The target is an MG2 domain protein from Cytophagales, and the sequence shown may be just one domain of it. Its binding site lies mostly on strands, where an exposed backbone edge runs beside nonpolar side chains and several lysines.

Target sequence: MKKMLTLALIATLGLGGYANAENVNLEVMTEVKNSNNKVKVILKEGLGKVKLEVLDQNGKKLHQQTVFVKQDLMVPYDLSELPIGKYQLKIESGSKSSSGEAATYAIERKITKSELPLMAYRKDLEDNSIKLTVIGLEDLGVKVKIMGKSGKELFEEKIDQPNAFTKIYHFNNINKKEVSIQVTDAMGRQKVL

The starting design is a 63-residue minibinder: MITRELEGWIITIEPENENVAIARARKGDKTAKLTLLYDEVDLSEEQIDEDAEFLLVFALAEN

Predicted complex (target, then binder):
């Protein structure tokens, strides 16, 4: 897990003494890219000491680190283990400024496809049959387990049809009202119908 | 030192220590350099490909 970086980059030469007062513009010298629940922070040469904080939507600090930016630097964060929601990345110059110099960027932990519910549906038909409809599949397909009274497995099959399918199961020796259907996709998502 | 060629750019990624790698891109006279900071440098093919693609985007923006 890469979201907690415990080491600060230590410059081998001190940043002391003769750094001219350059106009540090955090908005120009920083860039934050957030895609696929990953955050990449670009810090441009000349920033010096910088504090990075990940905050929740209420401003509570979740992570903090300090880096020394000697050359153009990328700092990664992985939001995948955070709850779905909005967060902030706060970048603060720490070398000369009071607490007032900061740039704050909106970042977000979004739900992924694997976290969406499995879209499977059951419709009971008149002739002691059950219509199973599954939609929104990737290319991998699903496993269907038919269970009877008390959860005993009666039948299992794998359906390798991409995207979506409909299948009708007809029962001769078991009342459909006693049947449960468990659908498991390739990512392990399950639904009992 | 790990090398990738993307869109005519030659991209190299060289670990400096457990937490730092140096990525460089070059195409003719155009260059870019980016220090990559990690909890632990990961040299898997997947991580290398991700870093190389990101460095290409960075290099195009710089040039």
């Amino acid at each position: 897990m890469k979201k907690m970086l415990t080491l600060a980059l230590i410059a081998t030469l001190g940043l002391g003494g003769y750094a001219n007062a350059e106009n540090v513009n955090l908005e120009v010298m920083t860039e934050v890219k957030n895609s696929n629940n990953k955050v990449k922070v670009i810090l441009k040469e000349g920033l010096g000491k910088v504090k990075l904080e990940v905050l929740d939507q209420n401003g509570k600090k979740l992570h903090q680190q300090t880096v020394f930016v000697k050359q153009d630097l990328m700092v990664p964060y992985d939001l995948s283990e955070l709850p779905i929601g909005k967060y902030q990345l706060k970048i603060e110059s720490g070398s000369k400024s009071s607490s007032g110099e900061a740039a704050t960027y909106a970042i977000e932990r979004k739900i992924t496809k694997s976290e969406l519910p499995l879209m499977a549906y059951r419709k009971d038909l008149e002739d002691n049959s059950i219509k199973l409809t599954v939609i929104g599949l990737e290319d991998l397909g699903v496993k269907v387990k038919i269970m009877g009274k008390s959860g005993k497995e009666l039948f299992e099959e794998k359906i390798d049809q991409p995207n979506a399918f409909t299948k009708i199961y007809h029962f001769n020796n078991i009342n459909k009202k006693e049947v449960s259907i468990q659908v498991t996709d390739a990512m392990g998502r399950q639904k009992v119908l | 030192m790990i090398t990738r060629e993307l869109e005519g750019w030659i991209i190299t990624i060289e670990p400096e220590n457990e937490n730092v790698a140096i990525a460089r891109a070059r195409k003719g006279d155009k260059t870019a350099k980016l220090t990559l900071l990690y909890d632990e440098v990961d040299l898997s093919e997947e991580q290398i490909d991700e870093d190389a693609e990101f460095l290409l985007v960075f290099a195009l923006a710089e040039n």

The binder's fourth strand pairs with the target, with T35 and L37 making backbone hydrogen bonds along target D72 to M74. Its helix lies across target K38, K40, I42 and K44. All structures here are modeled, and every effect on binding is an estimate that no experiment has tested.

The starting design serves as the current lead, and its strand residue L34 rests against target D72, L73 and M74. Is L34->W an upgrade? No, it is a predicted downgrade. The candidate has no reliable modeled placement, perhaps because tryptophan is too bulky beside the paired strands.

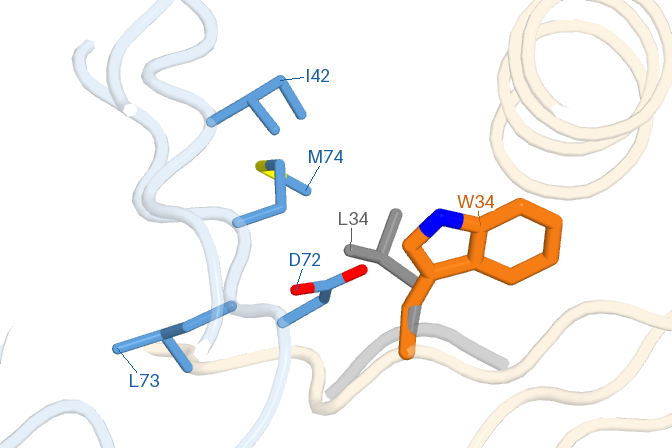
L34->W laid onto the earlier pose, with the old side chain gray, the new one orange and target I42, D72, L73 and M74 blue. These views use one predicted model apiece and draw its polar contacts as dashes; only those that persist from model to model count as bonds in the text.

On the binder's helix, F54 sits against target K40, I42 and M74. Would F54->I disrupt binding? Yes, binding is predicted to suffer, and no convincing complex emerges. Isoleucine is still nonpolar, but its short, branched shape may lack the necessary reach.

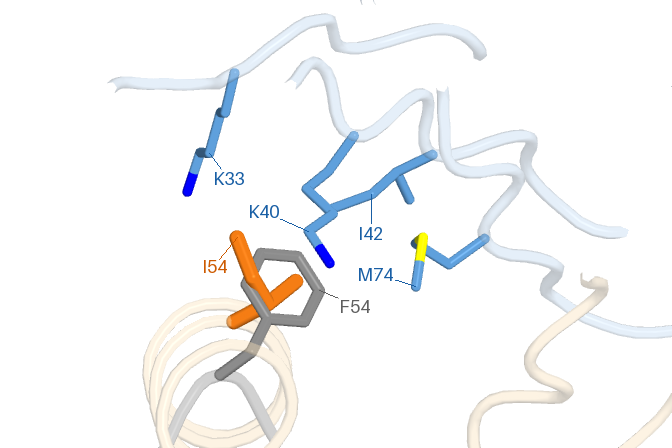
F54->I beside target K33, K40, I42 and M74.

Binder L37 hydrogen-bonds to target M74, backbone to backbone. Which way does L37->F shift affinity? Downward, the prediction says, with the binding arrangement left uncertain. Phenylalanine offers the same backbone groups, so that bond alone does not explain the loss.

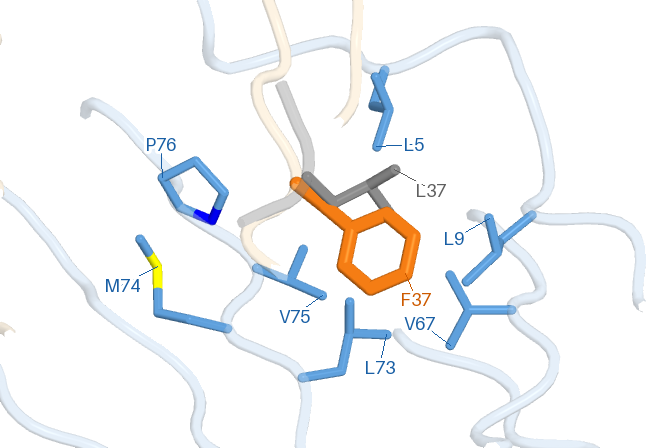
L37->F overlaid on the earlier pose, near target V67, L73, M74, V75 and P76.

Back on the helix, F54->Y adds a hydroxyl to the ring that covers target K40, I42 and M74. Can this candidate out-bind the current lead? No, it is predicted to fall short. Its placement is unreliable, possibly because a polar tip is costly to bury here.

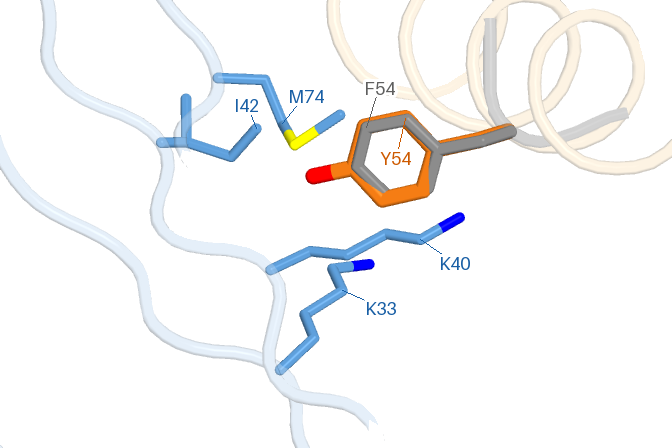
F54->Y overlaid on the earlier pose, near target K40, I42 and M74.

Binder K33, on the strand, hydrogen-bonds to target Q71, while helix residue E50 forms salt bridges with target K38 and K40. Is K33->Y together with E50->A an upgrade? No, it is a computed downgrade, without a dependable bound structure. Losing those polar contacts may matter, but neither replacement can be blamed individually.

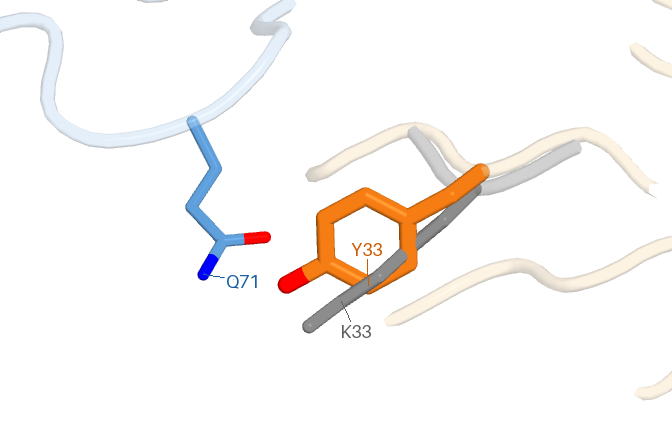
K33->Y overlaid on the earlier pose, near target Q71.

Binder loop residue D39 touches target K2 and L5 and hydrogen-bonds to the backbone of M4 and L5. Would D39->L disrupt binding when combined with E50->D, which shortens the acid facing target K38 and K40? No, predicted binding looks undisturbed. L39 meets target L5, P76 and D78, and D50 bridges only to K40. Binder L37 gains target L73, while Y38 leaves target P76. Gains and losses may cancel, and neither replacement is kept.

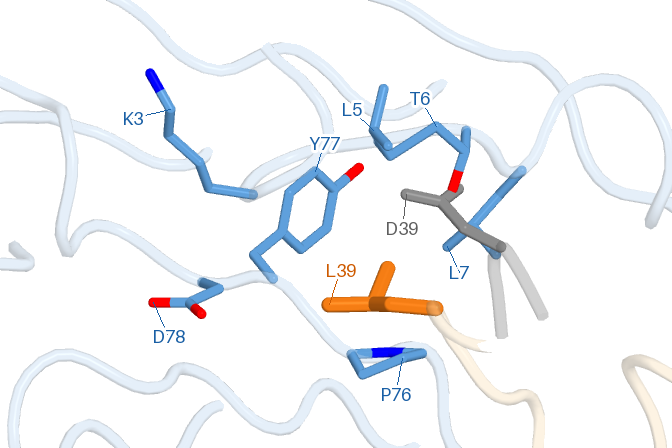
D39->L among target L5, P76, Y77 and D78.

Binder V57, on the helix, only grazes target K33. Which way does V57->S move affinity? Upward; predicted affinity rises, and this candidate becomes the current lead. Serine also just brushes K33, and binder Y38 loses target P76, so the contacts leave the gain unexplained.

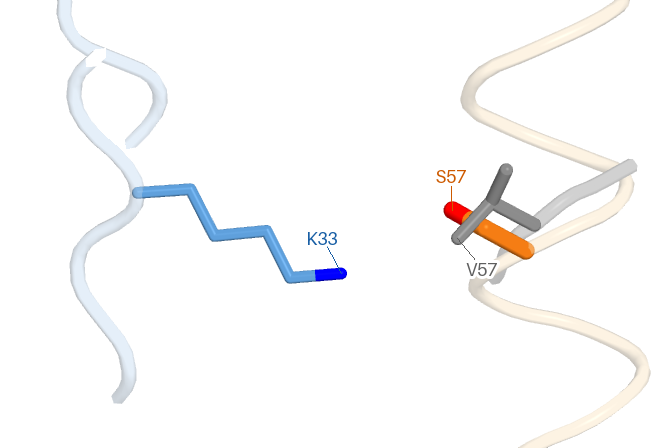
V57->S beside target K33.

With S57 carried forward, F54->N puts a small amide where the binder's ring meets target K40, I42 and M74. Can it out-bind the current lead? No, it falls far short in the prediction, and no trustworthy pose is found. Asparagine is probably both too short and too polar for this patch.

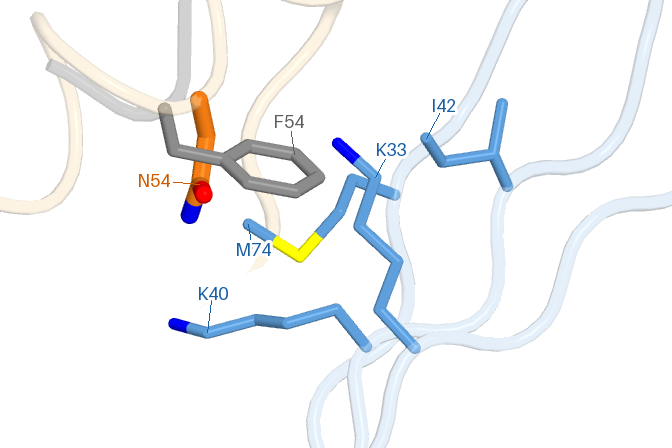
F54->N facing target K40, I42 and M74.

F54->M trades the same ring for a flexible, sulfur-containing chain. Is that an upgrade? No, it is a predicted sideways move, so F54 stays. Methionine still touches target K40, I42 and M74. Binder L37 gains target L73, D51 forms a salt bridge with target K40, and S57 hydrogen-bonds to target K33. Nonpolar reach seems to matter more here than aromaticity.

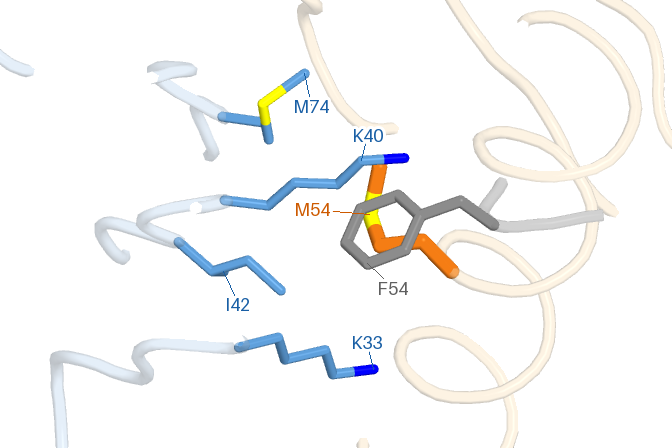
F54->M facing target K33, K40, I42 and M74.

Binder strand residue L36 leans on target M74. Would L36->V disrupt binding? Yes, modeled binding weakens. Valine touches target M74 and P76, while binder L37 gains target V75 and Y38 regains P76. Target K40 switches its salt bridge from binder E50 to D51. That switch or the smaller side chain may be responsible; added contacts do not guarantee improvement.

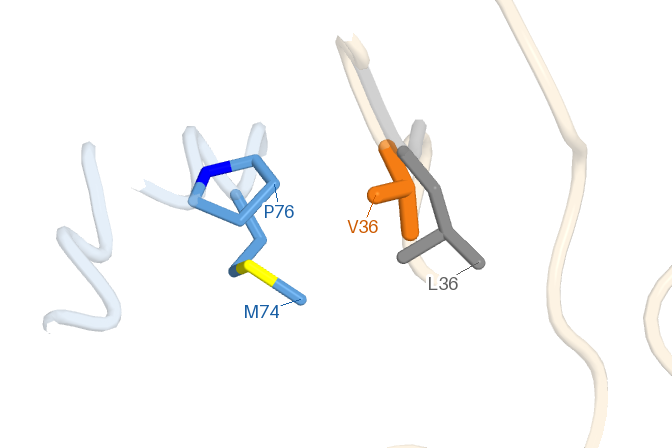
L36->V beside target M74 and P76.

Farther along the binder's helix, F58 lies against target I42 and D72. Which way does F58->V shift affinity? Downward, with a large predicted drop. The complex has no well-defined arrangement, suggesting that valine cannot fill the space the ring vacates.

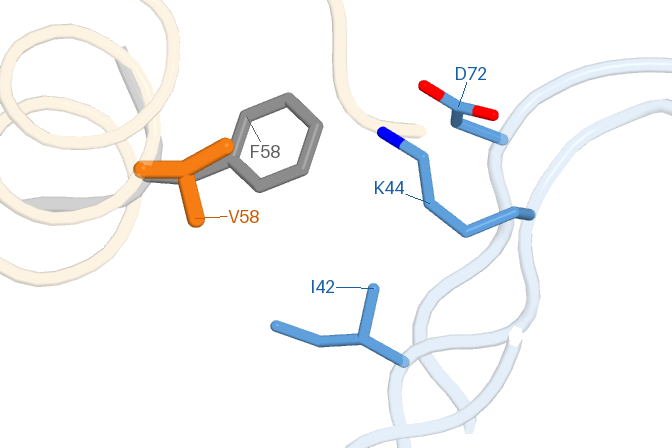
F58->V overlaid on the earlier pose, near target I42, K44 and D72.

L34->I reshapes the binder side chain that touches target D72, L73 and M74. Can this candidate out-bind the current lead? Yes, it is predicted to, and I34 is kept alongside S57. Its partners are unchanged, while S57 gains a hydrogen bond to target K33. Isoleucine branches close to the backbone and favors strands, so it may steady the pairing without adding bulk.

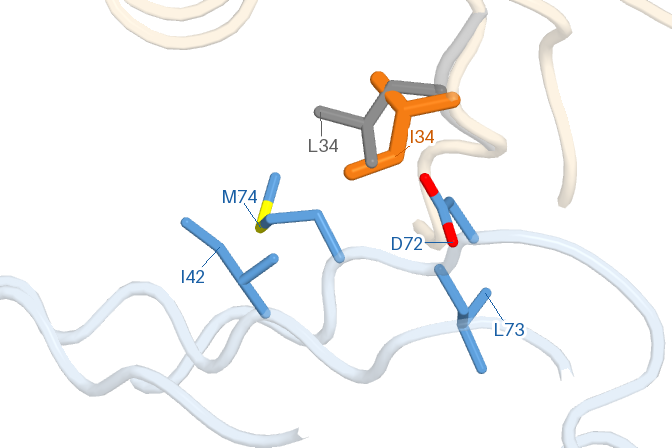
L34->I beside target I42, D72, L73 and M74.

Binder E50 rests against target K38 and pairs its charge with K38 and K40. Is E50->R an upgrade? No, it is a steep predicted downgrade. Arginine keeps no lasting contact with the target, probably because its positive charge turns attraction to those lysines into repulsion.

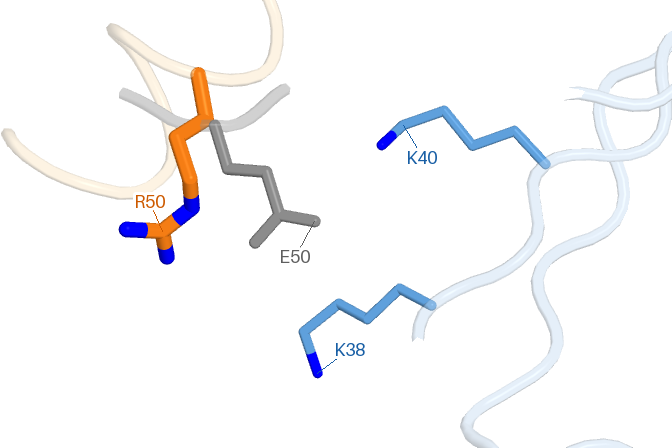
E50->R near target K38 and K40.

In the current lead, L36 contacts target M74, while D39 touches target M4 and hydrogen-bonds to the backbone of L5. Would L36->I with D39->Q disrupt binding? No, the pair enhances predicted binding, and both join the current lead. I36 spans target M74 and P76, and Q39 hydrogen-bonds to target Q65 and rests on Y77. Binder L37 gains target V75, though S57 loses its bond to target K33. Broader strand packing and a new loop anchor may both help, but their contributions cannot be separated.

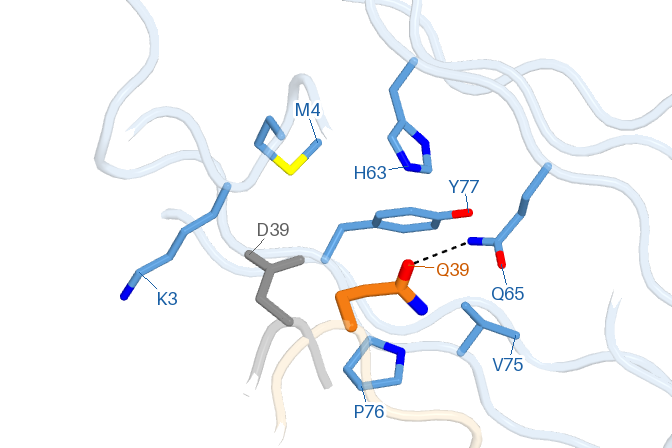
D39->Q among target M4, Q65, P76 and Y77.

Binder I36 now lies against target M74 and P76. Which way does I36->F shift affinity? Downward; affinity is expected to drop. The ring keeps only M74, and binder Q39 loses target Q65 and Y77. The extra bulk may displace the neighboring loop.

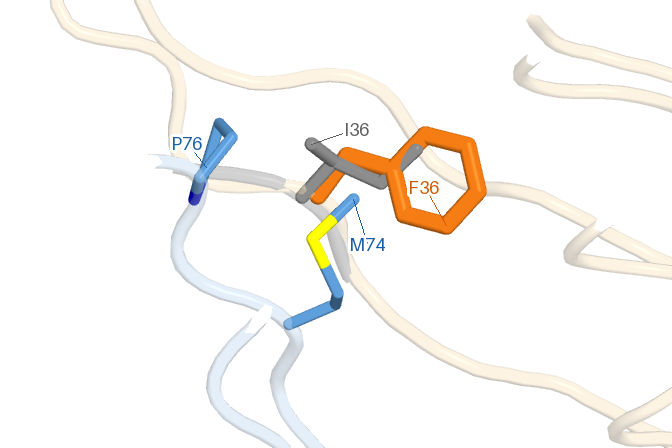
I36->F beside target M74 and P76.

N17, on the binder's second strand, has no persistent target contact. Can N17->D out-bind the current lead? No, the prediction is a tie, and N17 stays. Aspartate finds no steady partner either, which probably explains the indifference.

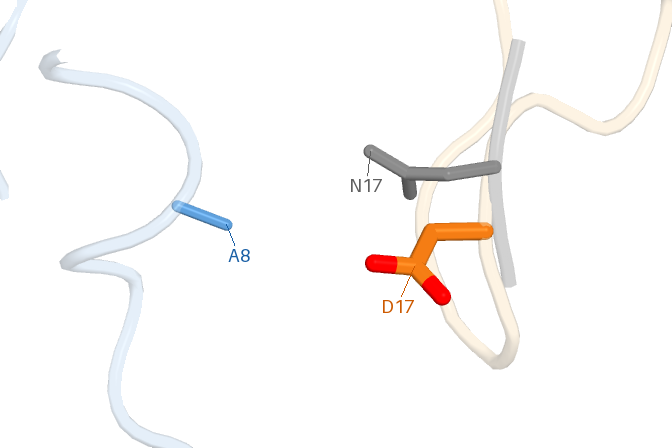
N17->D shown with target A8.

Binder K33 now just brushes target D72, and I34 contacts target D72, L73 and M74. Is K33->Y with I34->Y an upgrade? No, it is a severe predicted downgrade, with no credible docked arrangement. Crowding at position 34 would fit the tryptophan result, although K33->Y is never tested alone and may contribute.

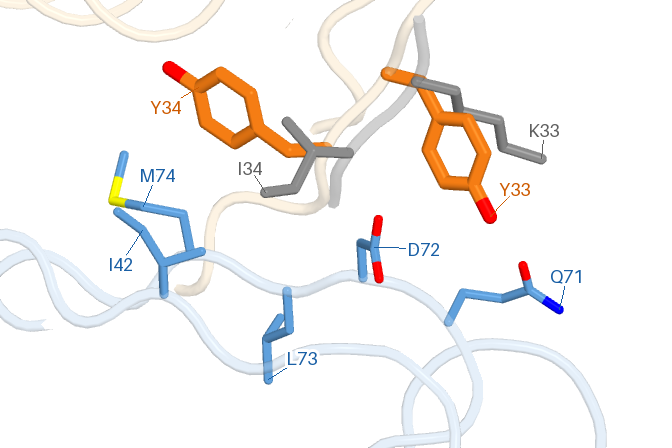
K33->Y and I34->Y overlaid on the earlier pose, near target Q71, D72, L73 and M74.

The best design of the series carries V57->S, L34->I, L36->I and D39->Q. It ranks far above the start, with a confidently predicted interface.

Final sequence: MITRELEGWIITIEPENENVAIARARKGDKTAKITILYQEVDLSEEQIDEDAEFLLSFALAEN

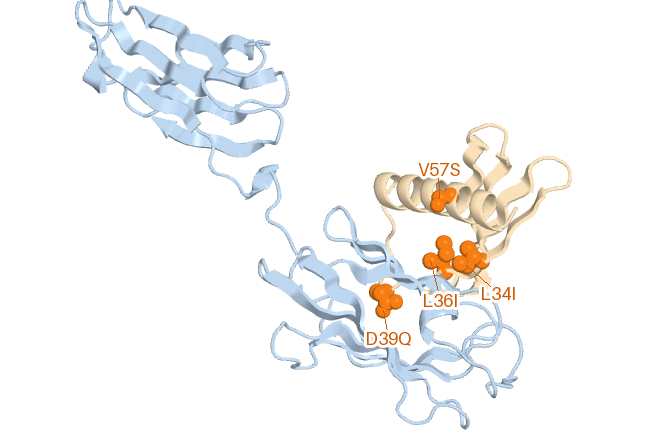
The whole final complex, with the target pale blue, the binder pale orange and side chains that differ from the start as orange spheres.

For this target, the predictions favor a binder strand that pairs through the backbones of T35 and L37 with target D72 and M74. Medium-sized aliphatic side chains suit that strand: isoleucine at 34, leucine at 37, and isoleucine at 36 accompanied by a loop glutamine at 39 that reaches target Q65 and Y77. Aromatic replacements at 34, 36 and 37 fare worse, as does valine at 36.

On the binder's helix, the predictions favor phenylalanine or methionine at 54 over target I42 and M74, phenylalanine at 58, serine over valine at 57, and an acid at 50 facing target K38 and K40. They argue against short or polar side chains at 54, shrinking 58 to valine, and a positive charge at 50.